Student: The target is the flagellar FliJ protein: MNWKNQRRILAVHEQLHRIEVGRLSRLERKARELKDEEARIVECLDGNRNLIALFPEVVLQRLKANIRQQQDLRNEVDRQTEVTLEQAKRVKQAERLVADAQMERDRIMELEELHEVIEHYATQRDFSAP

The starting design is this minibinder: SSLEKLRRILDFELAVTARNYRAVAAAGTPDSPAILRRLAYFGRVIAEMRRYFTERIEEERRTGGGDEALRARLDAS

Folding the sequences together gives this model.
Amino acid sequence: MNWKNQRRILAVHEQLHRIEVGRLSRLERKARELKDEEARIVECLDGNRNLIALFPEVVLQRLKANIRQQQDLRNEVDRQTEVTLEQAKRVKQAERLVADAQMERDRIMELEELHEVIEHYATQRDFSAP
Amino acid sequence: SSLEKLRRILDFELAVTARNYRAVAAAGTPDSPAILRRLAYFGRVIAEMRRYFTERIEEERRTGGGDEALRARLDAS
Repeated sequence: MNWKNQRRILAVHEQLHRIEVGRLSRLERKARELKDEEARIVECLDGNRNLIALFPEVVLQRLKANIRQQQDLRNEVDRQTEVTLEQAKRVKQAERLVADAQMERDRIMELEELHEVIEHYATQRDFSAP
Repeated sequence: SSLEKLRRILDFELAVTARNYRAVAAAGTPDSPAILRRLAYFGRVIAEMRRYFTERIEEERRTGGGDEALRARLDAS
């Protein structure tokens, strides 16, 4: 019973951890997309050198906005990473509790098996005795 | 390295702007004051952006190693 309850608690924490990992993965994908966009804009400017001269504020403000978005997203990734690490610690704690409960259950079952073996030989040897 | 390429592009544009500023100032035509104001404004915009992206390049260098270590901890968990 106690072992079964500890396994259910572990499963809840494992599910919560998977959710937080998924959130982190989505944020990291968005960060990669922003970095790729930055690279595309810079390559466009490199191939069209006069764009800065003609439209300096429009082009450079677009890049500044992209970099600001990357910085904001990096902050979100850092915060989500901390949340994900905290949930990983809770999974580890729950795993230890399950392991402890499993060891106690195994010990009880081993003692029960030994008891059955002893009773088997005792009843065979003492079957005729009252 | 895309930000480093951008910084080099902005360095080039600043150098061209400075050269054009000196040429217009030396010419001294009736239109020179208006052209000089435009070139000074353009130079200020480009210089501000160059400074901004230089700071972002330095930030990126400072944070890259920490992110990798944290990633390894997540993977090990």

All structures and binding changes here are computational predictions, not measurements.

The first step mutates binder Arg56 to Val. What happens?

Tutor: Arg56, on helix 2, rests against the target's Ile67. The variant ranks worse, so the starting design remains the running best. The model cannot place this variant on the target reliably, which leaves no contacts to explain the result.

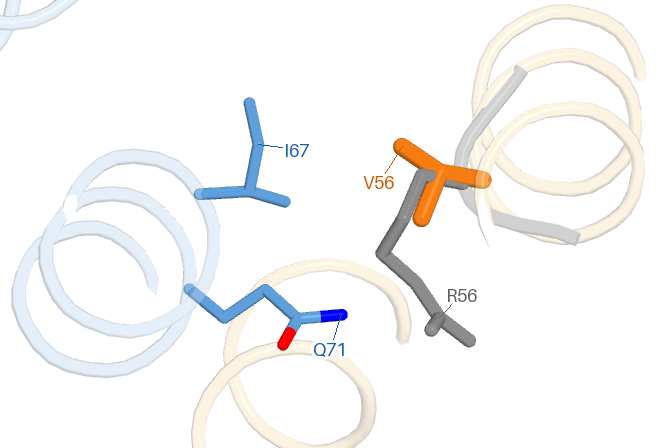
Arg56 to Val, overlaid on the earlier design's pose near target Ile67 and Gln71, with the old side chain gray, the new one orange and target residues blue. Only one of the repeated predictions is pictured each time, with dashes for its possible hydrogen bonds; only those that persist from model to model count as bonds in the text.

Student: What about Leu70 to Arg, on the binder's helix 3?

Tutor: Leu70 touches target Thr81. This mutation is expected to enhance affinity greatly, and it joins the running best. Arg70 keeps that contact, adds a hydrogen bond to the same threonine, and reaches target Val77 and Glu28, forming a salt bridge with the glutamate. Binder Arg73 also settles against target Leu85. Arginine probably suits this spot because its long stem packs as leucine does, while its charged tip finds polar partners.

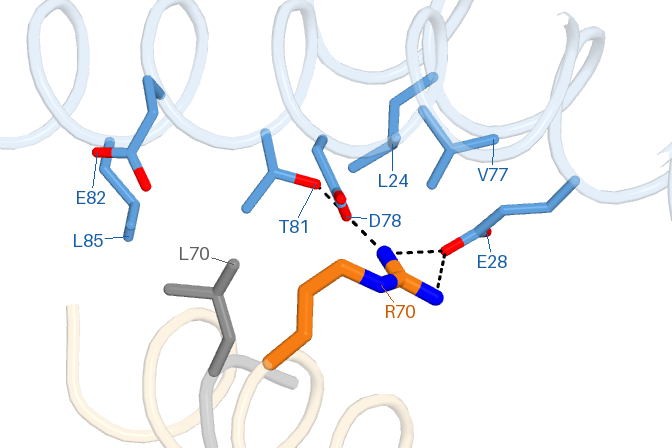
Leu70 to Arg, among target Glu28, Val77, Thr81 and Leu85.

Student: And if binder Ser2 goes to Arg?

Tutor: Ser2, at the start of helix 1, hydrogen-bonds to target Glu38 and sits against Ala39 and Val42. The predicted effect is negative, so serine stays. Of those partners, Arg2 retains only Val42. Some contacts form elsewhere, but binder Leu3 leaves target Glu38 and binder Lys5 loses its salt bridge to target Glu43. The bulky side chain seems to unseat this end of the helix.

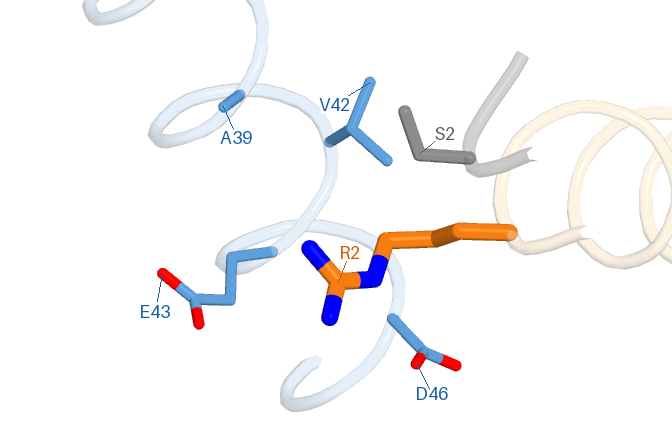
Ser2 to Arg, with the old binder overlaid on the new pose, beside target Ala39, Val42, Glu43 and Asp46.

Student: How does Leu74 to Lys fare, on binder helix 3?

Tutor: Leu74 nestles among the target's Leu24, Thr81, Thr84 and Leu85. The variant ranks far worse and is dropped. Lys74 only grazes target Glu28. Binder Arg70 trades its salt bridge with that residue for one with target Asp78, and loses its hydrogen bond to target Thr81. A charged tip is probably a poor match for the largely nonpolar patch that leucine fills.

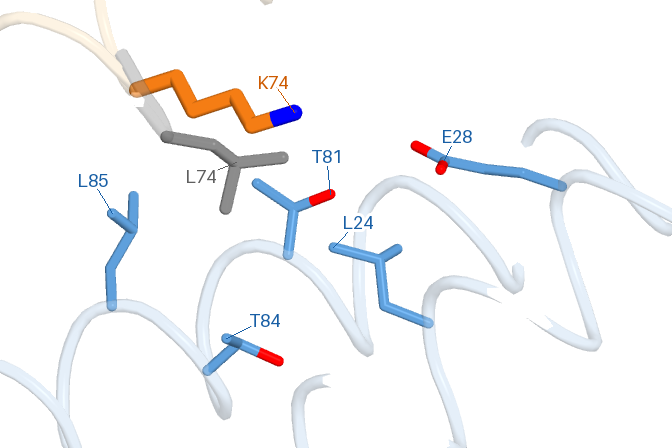
Leu74 to Lys, with target Leu24, Glu28, Thr81, Thr84 and Leu85.

Student: What does binder Phe42 to Tyr do?

Tutor: Phe42, on helix 2, lies against target Ile52, Ala53 and Pro56. The ranking is about the same, and the running best is unchanged. Tyrosine keeps these contacts and adds a hydrogen bond to the backbone of target Ala53. That bond may only repay the cost of taking the hydroxyl out of water.

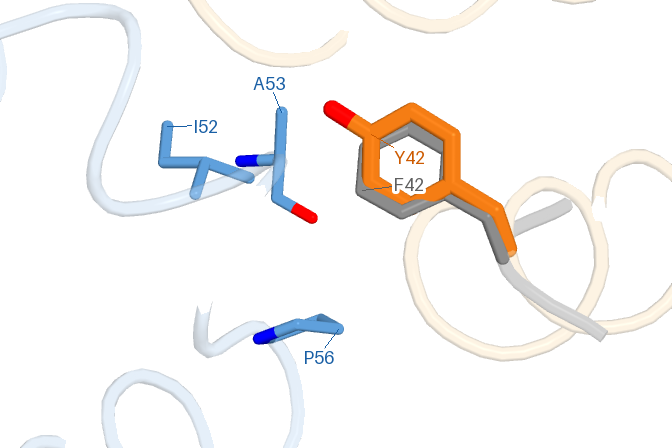
Phe42 to Tyr, beside target Ile52, Ala53 and Pro56.

Student: The next step pairs Tyr52 to Ala with Leu74 to Phe in the binder. What is the result?

Tutor: Tyr52, on helix 2, leans on target Lys64 and Ile67, while Leu74 occupies the patch around target Leu24 and Leu85. The pair is expected to reduce affinity sharply, so neither is kept. Ala52 hardly reaches target Ile67. Phe74 holds target Thr84 and Leu85 and gains Val21, but gives up Leu24 and Thr81. Lost packing at either site could be responsible, and this step cannot separate them.

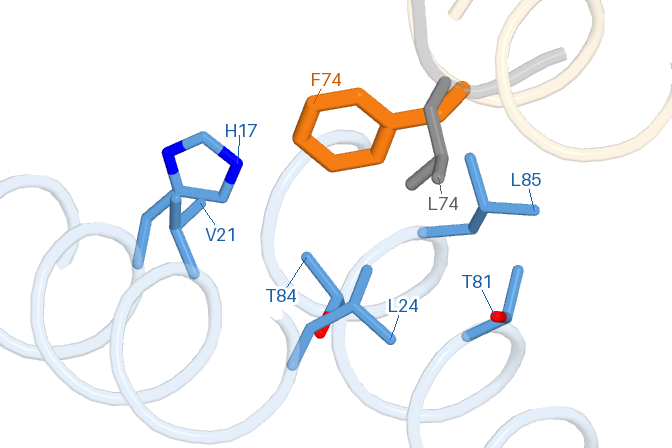
Leu74 to Phe, among target Val21, Leu24, Thr81, Thr84 and Leu85.

Student: What about Phe53 to Tyr together with Glu60 to Asp, both on binder helix 2?

Tutor: Phe53 contacts target Leu63, and Glu60 forms a salt bridge with target Lys35. This variant ranks worse and is set aside. Tyr53 now meets target Ile67 and hydrogen-bonds to Glu38, while binder Ser2 loses its contacts. Asp60 has no stable partner. The hydroxyl may compete with Ser2, and aspartate may be too short for the salt bridge, but neither mutation is tested alone.

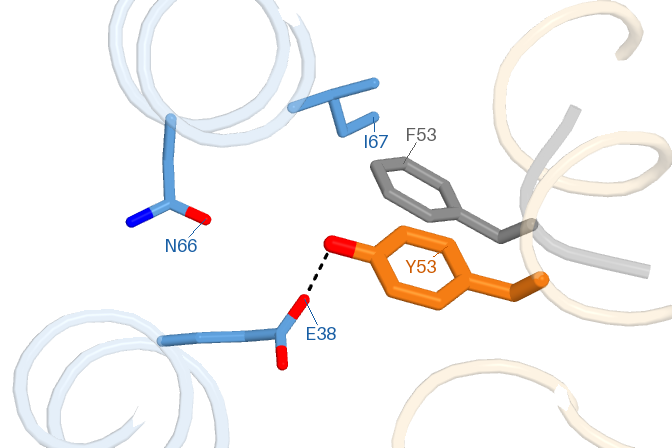
Phe53 to Tyr, with the old binder overlaid on the new pose, near target Glu38, Asn66 and Ile67.

Student: And binder Tyr52 to Asn, on its own?

Tutor: This replaces the ring lying on target Lys64 and Ile67. The predicted effect is negative, so tyrosine remains. Asn52 only brushes target Leu60, Lys64 and Ile67, and binder Arg56 comes away from that isoleucine. Asparagine is probably too short and polar to cover this greasy stretch.

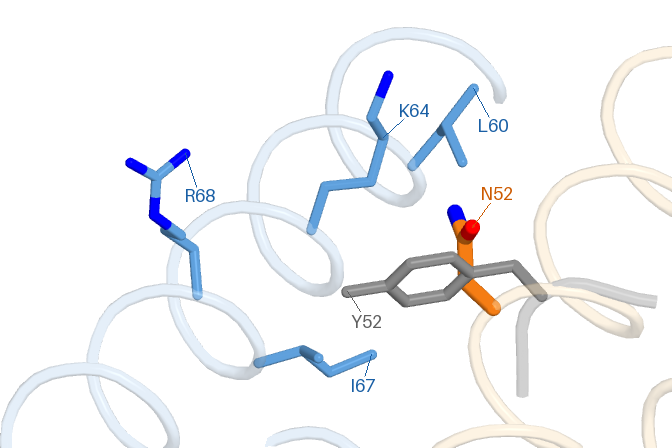
Tyr52 to Asn, facing target Leu60, Lys64, Ile67 and Arg68.

Student: On binder helix 1, what comes of Ile9 to His?

Tutor: Ile9 packs against target Asp46 and Arg49. Histidine is expected to reduce affinity and is not carried forward. It keeps only the arginine contact, and binder Ser2 loses its hold, although binder Leu6, Leu10 and Glu48 gain contacts. Even charged residues offer carbon surfaces for packing, and isoleucine may fit these better than a flat, polar ring.

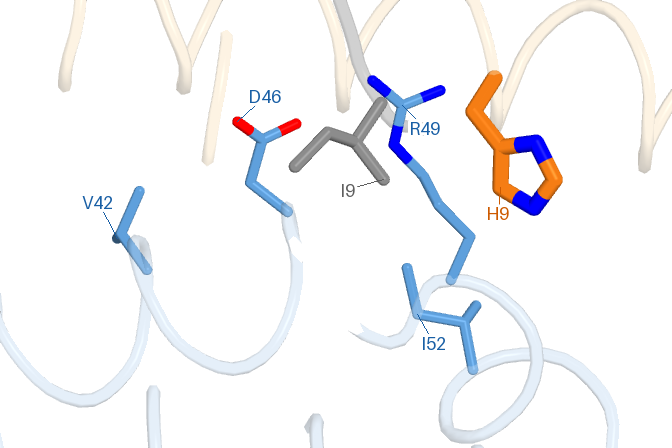
Ile9 to His, near target Val42, Asp46, Arg49 and Ile52.

Student: How about binder Arg71 to Leu?

Tutor: Arg71, on helix 3, makes a salt bridge with target Glu28. The predicted effect is neutral, and the running best keeps arginine. Leu71 makes only glancing contact with the glutamate. The lost bridge seems to add little, perhaps because binder Arg70 already pairs with the same residue.

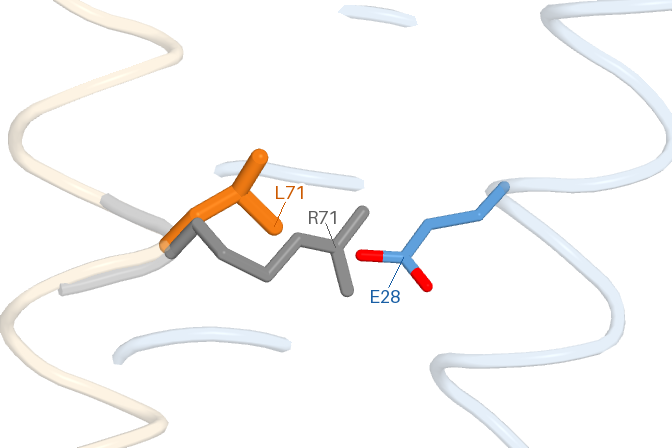
Arg71 to Leu, beside target Glu28.

Student: What happens when the binder takes both Phe53 to Val and Arg56 to Val?

Tutor: Phe53 touches target Leu63, and Arg56 touches target Ile67. The pair ranks better, so both join Arg70 in the running best. Val53 has no lasting target contact, Val56 sits on target Ile67, and binder Glu13 gains contact with target Ile52. Since Arg56 to Val ranks worse in the starting design, its effect appears to depend on context. Removing the nearby ring may let the helix settle differently, but Val53 is never tested alone, and Arg70 is now present too.

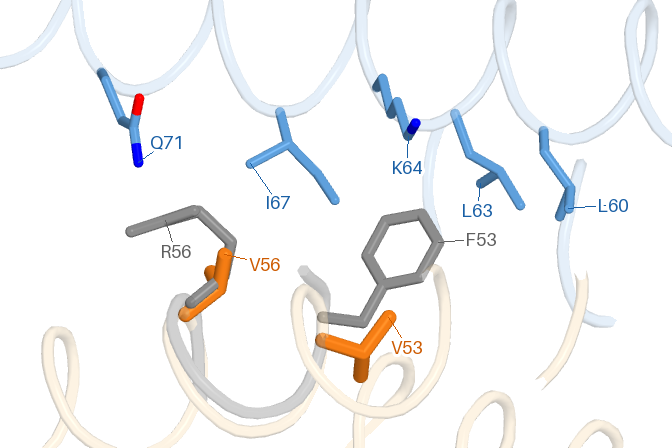
Phe53 to Val and Arg56 to Val, with target Leu60, Leu63, Lys64 and Ile67.

Student: On that background, what does binder Tyr52 to Met give?

Tutor: The tyrosine still lies on target Lys64 and Ile67. Predicted affinity hardly changes, so it stays. Met52 packs against target Leu60, Leu63 and Lys64. Set beside the asparagine result, this suggests that the position needs a large, mostly nonpolar side chain, though not necessarily a ring.

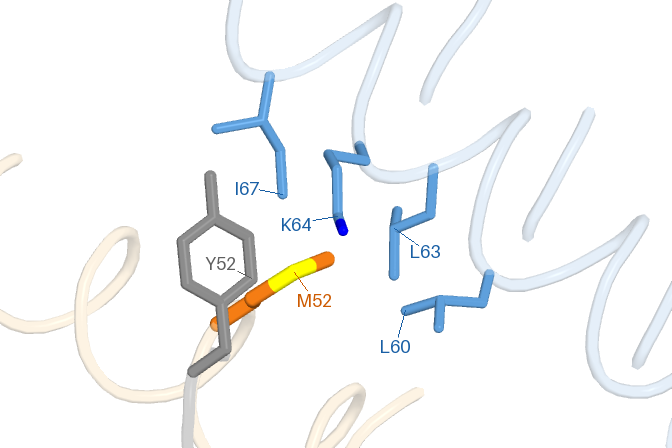
Tyr52 to Met, facing target Leu60, Leu63, Lys64 and Ile67.

Student: And binder Phe42 to Val?

Tutor: The ring covers target Ile52, Ala53 and Pro56. The predicted effect is positive, and this variant becomes the running best. The valine itself just skims Ala53 and Pro56. However, binder Glu13 gains a salt bridge with target Arg49, and binder Arg38 hydrogen-bonds to the backbone of target Ala53. A smaller side chain plausibly lets those residues reach the target, a gain not seen with tyrosine.

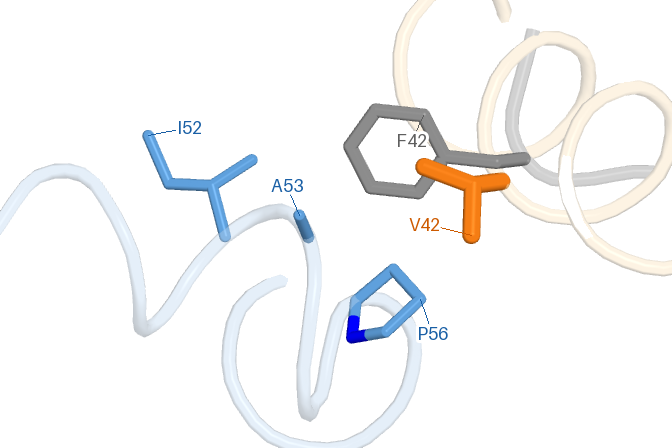
Phe42 to Val, beside target Ile52, Ala53 and Pro56.

Student: What about its neighbor in the binder, Tyr41 to His?

Tutor: Tyr41 makes only faint contact with target Pro56 and Glu57. The variant ranks level with the running best and is not adopted. His41 and binder Val45 both meet target Glu57, but these contacts, probably at the rim of the interface, seem to matter little.

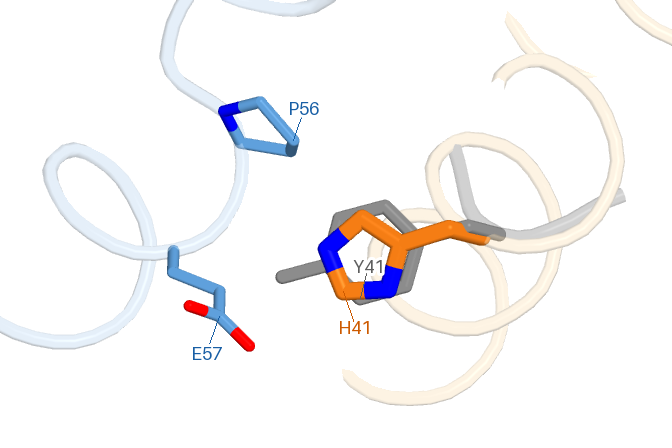
Tyr41 to His, near target Pro56 and Glu57.

Student: How does the binder respond to Ile9 to Ser plus Val56 to Thr?

Tutor: Ile9 rests on target Asp46 and Arg49, and Val56 on target Ile67. The predicted effect is strongly negative, so both mutations are discarded. Ser9 scarcely reaches target Asp46, Thr56 still touches target Ile67, and binder Tyr52 loses target Leu63. Lost packing at position 9 would agree with the histidine result, but a polar threonine against isoleucine could also contribute.

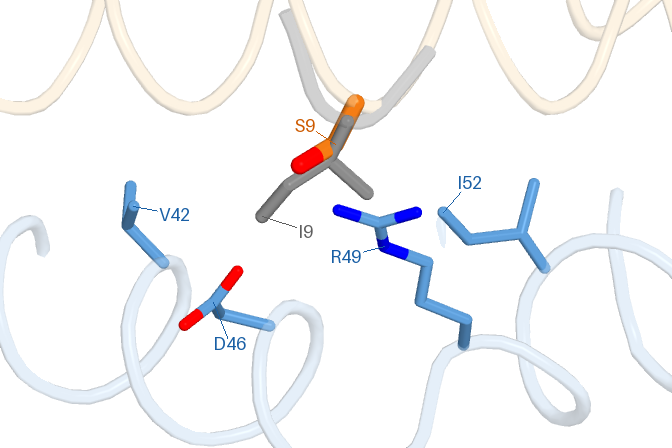
Ile9 to Ser, near target Val42, Asp46, Arg49 and Ile52.

Student: And binder Ser2 to Ala?

Tutor: In the running best, Ser2 sits against target Ala39 and Val42 without its earlier hydrogen bond. Alanine is expected to leave affinity about the same, so serine is retained. Ala2 makes the same contacts. Given the arginine result, small size probably matters more here than the hydroxyl.

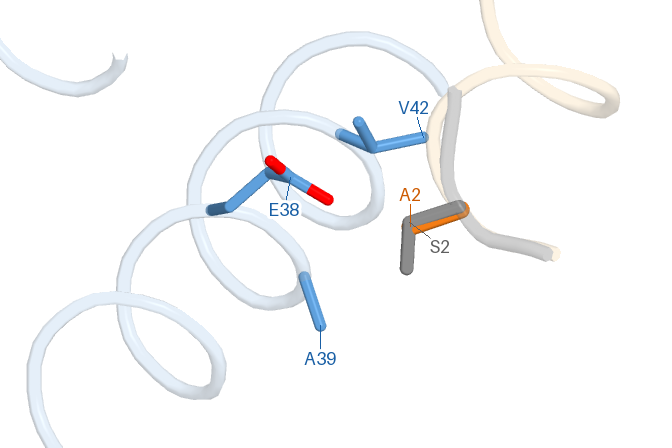
Ser2 to Ala, beside target Glu38, Ala39 and Val42.

Student: Which design comes out best overall?

Tutor: The one carrying Phe42 to Val, Phe53 to Val, Arg56 to Val and Leu70 to Arg. It ranks far better than the start, and its interface is predicted with confidence.

Its sequence is: SSLEKLRRILDFELAVTARNYRAVAAAGTPDSPAILRRLAYVGRVIAEMRRYVTEVIEEERRTGGGDEARRARLDAS

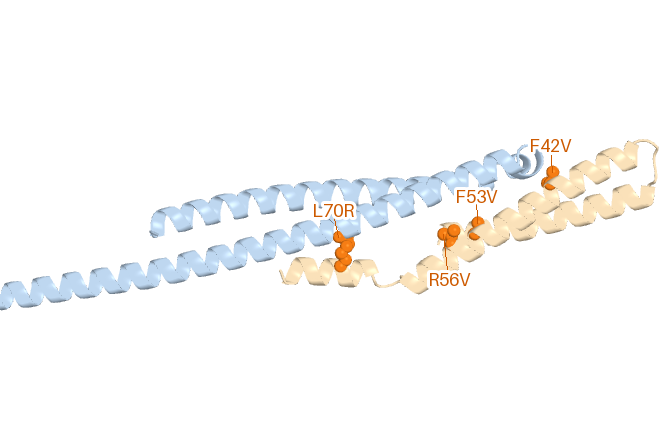
The whole final complex, with the target pale blue, the binder pale orange and the side chains that differ from the start as orange spheres.

Student: So what does this target want from a binder?

Tutor: The predictions favor contacts from all three binder helices. On helix 3, they favor leucine at 74, tucked among target Leu24, Thr81, Thr84 and Leu85, and arginine at 70, combining packing with polar bonds to target Glu28 and Thr81.

On helix 2, they favor a large, mostly nonpolar residue at 52 over the stretch around target Leu63 and Lys64. Bulk does not help everywhere: valine is preferred at 42, and at 53 and 56 as a pair. Binder Arg38 bonds to the target backbone, and binder Glu60 pairs with target Lys35.

On helix 1, they favor a small residue at 2 and isoleucine at 9, flanked by salt bridges from binder Lys5 to target Glu43 and Asp46, and from binder Glu13 to target Arg49.

Binder positions 41 and 71 tolerate the mutations tried. The predictions argue against a positive charge at 74, a short polar residue at 52, a polar replacement at 9 and a bulky side chain at 2.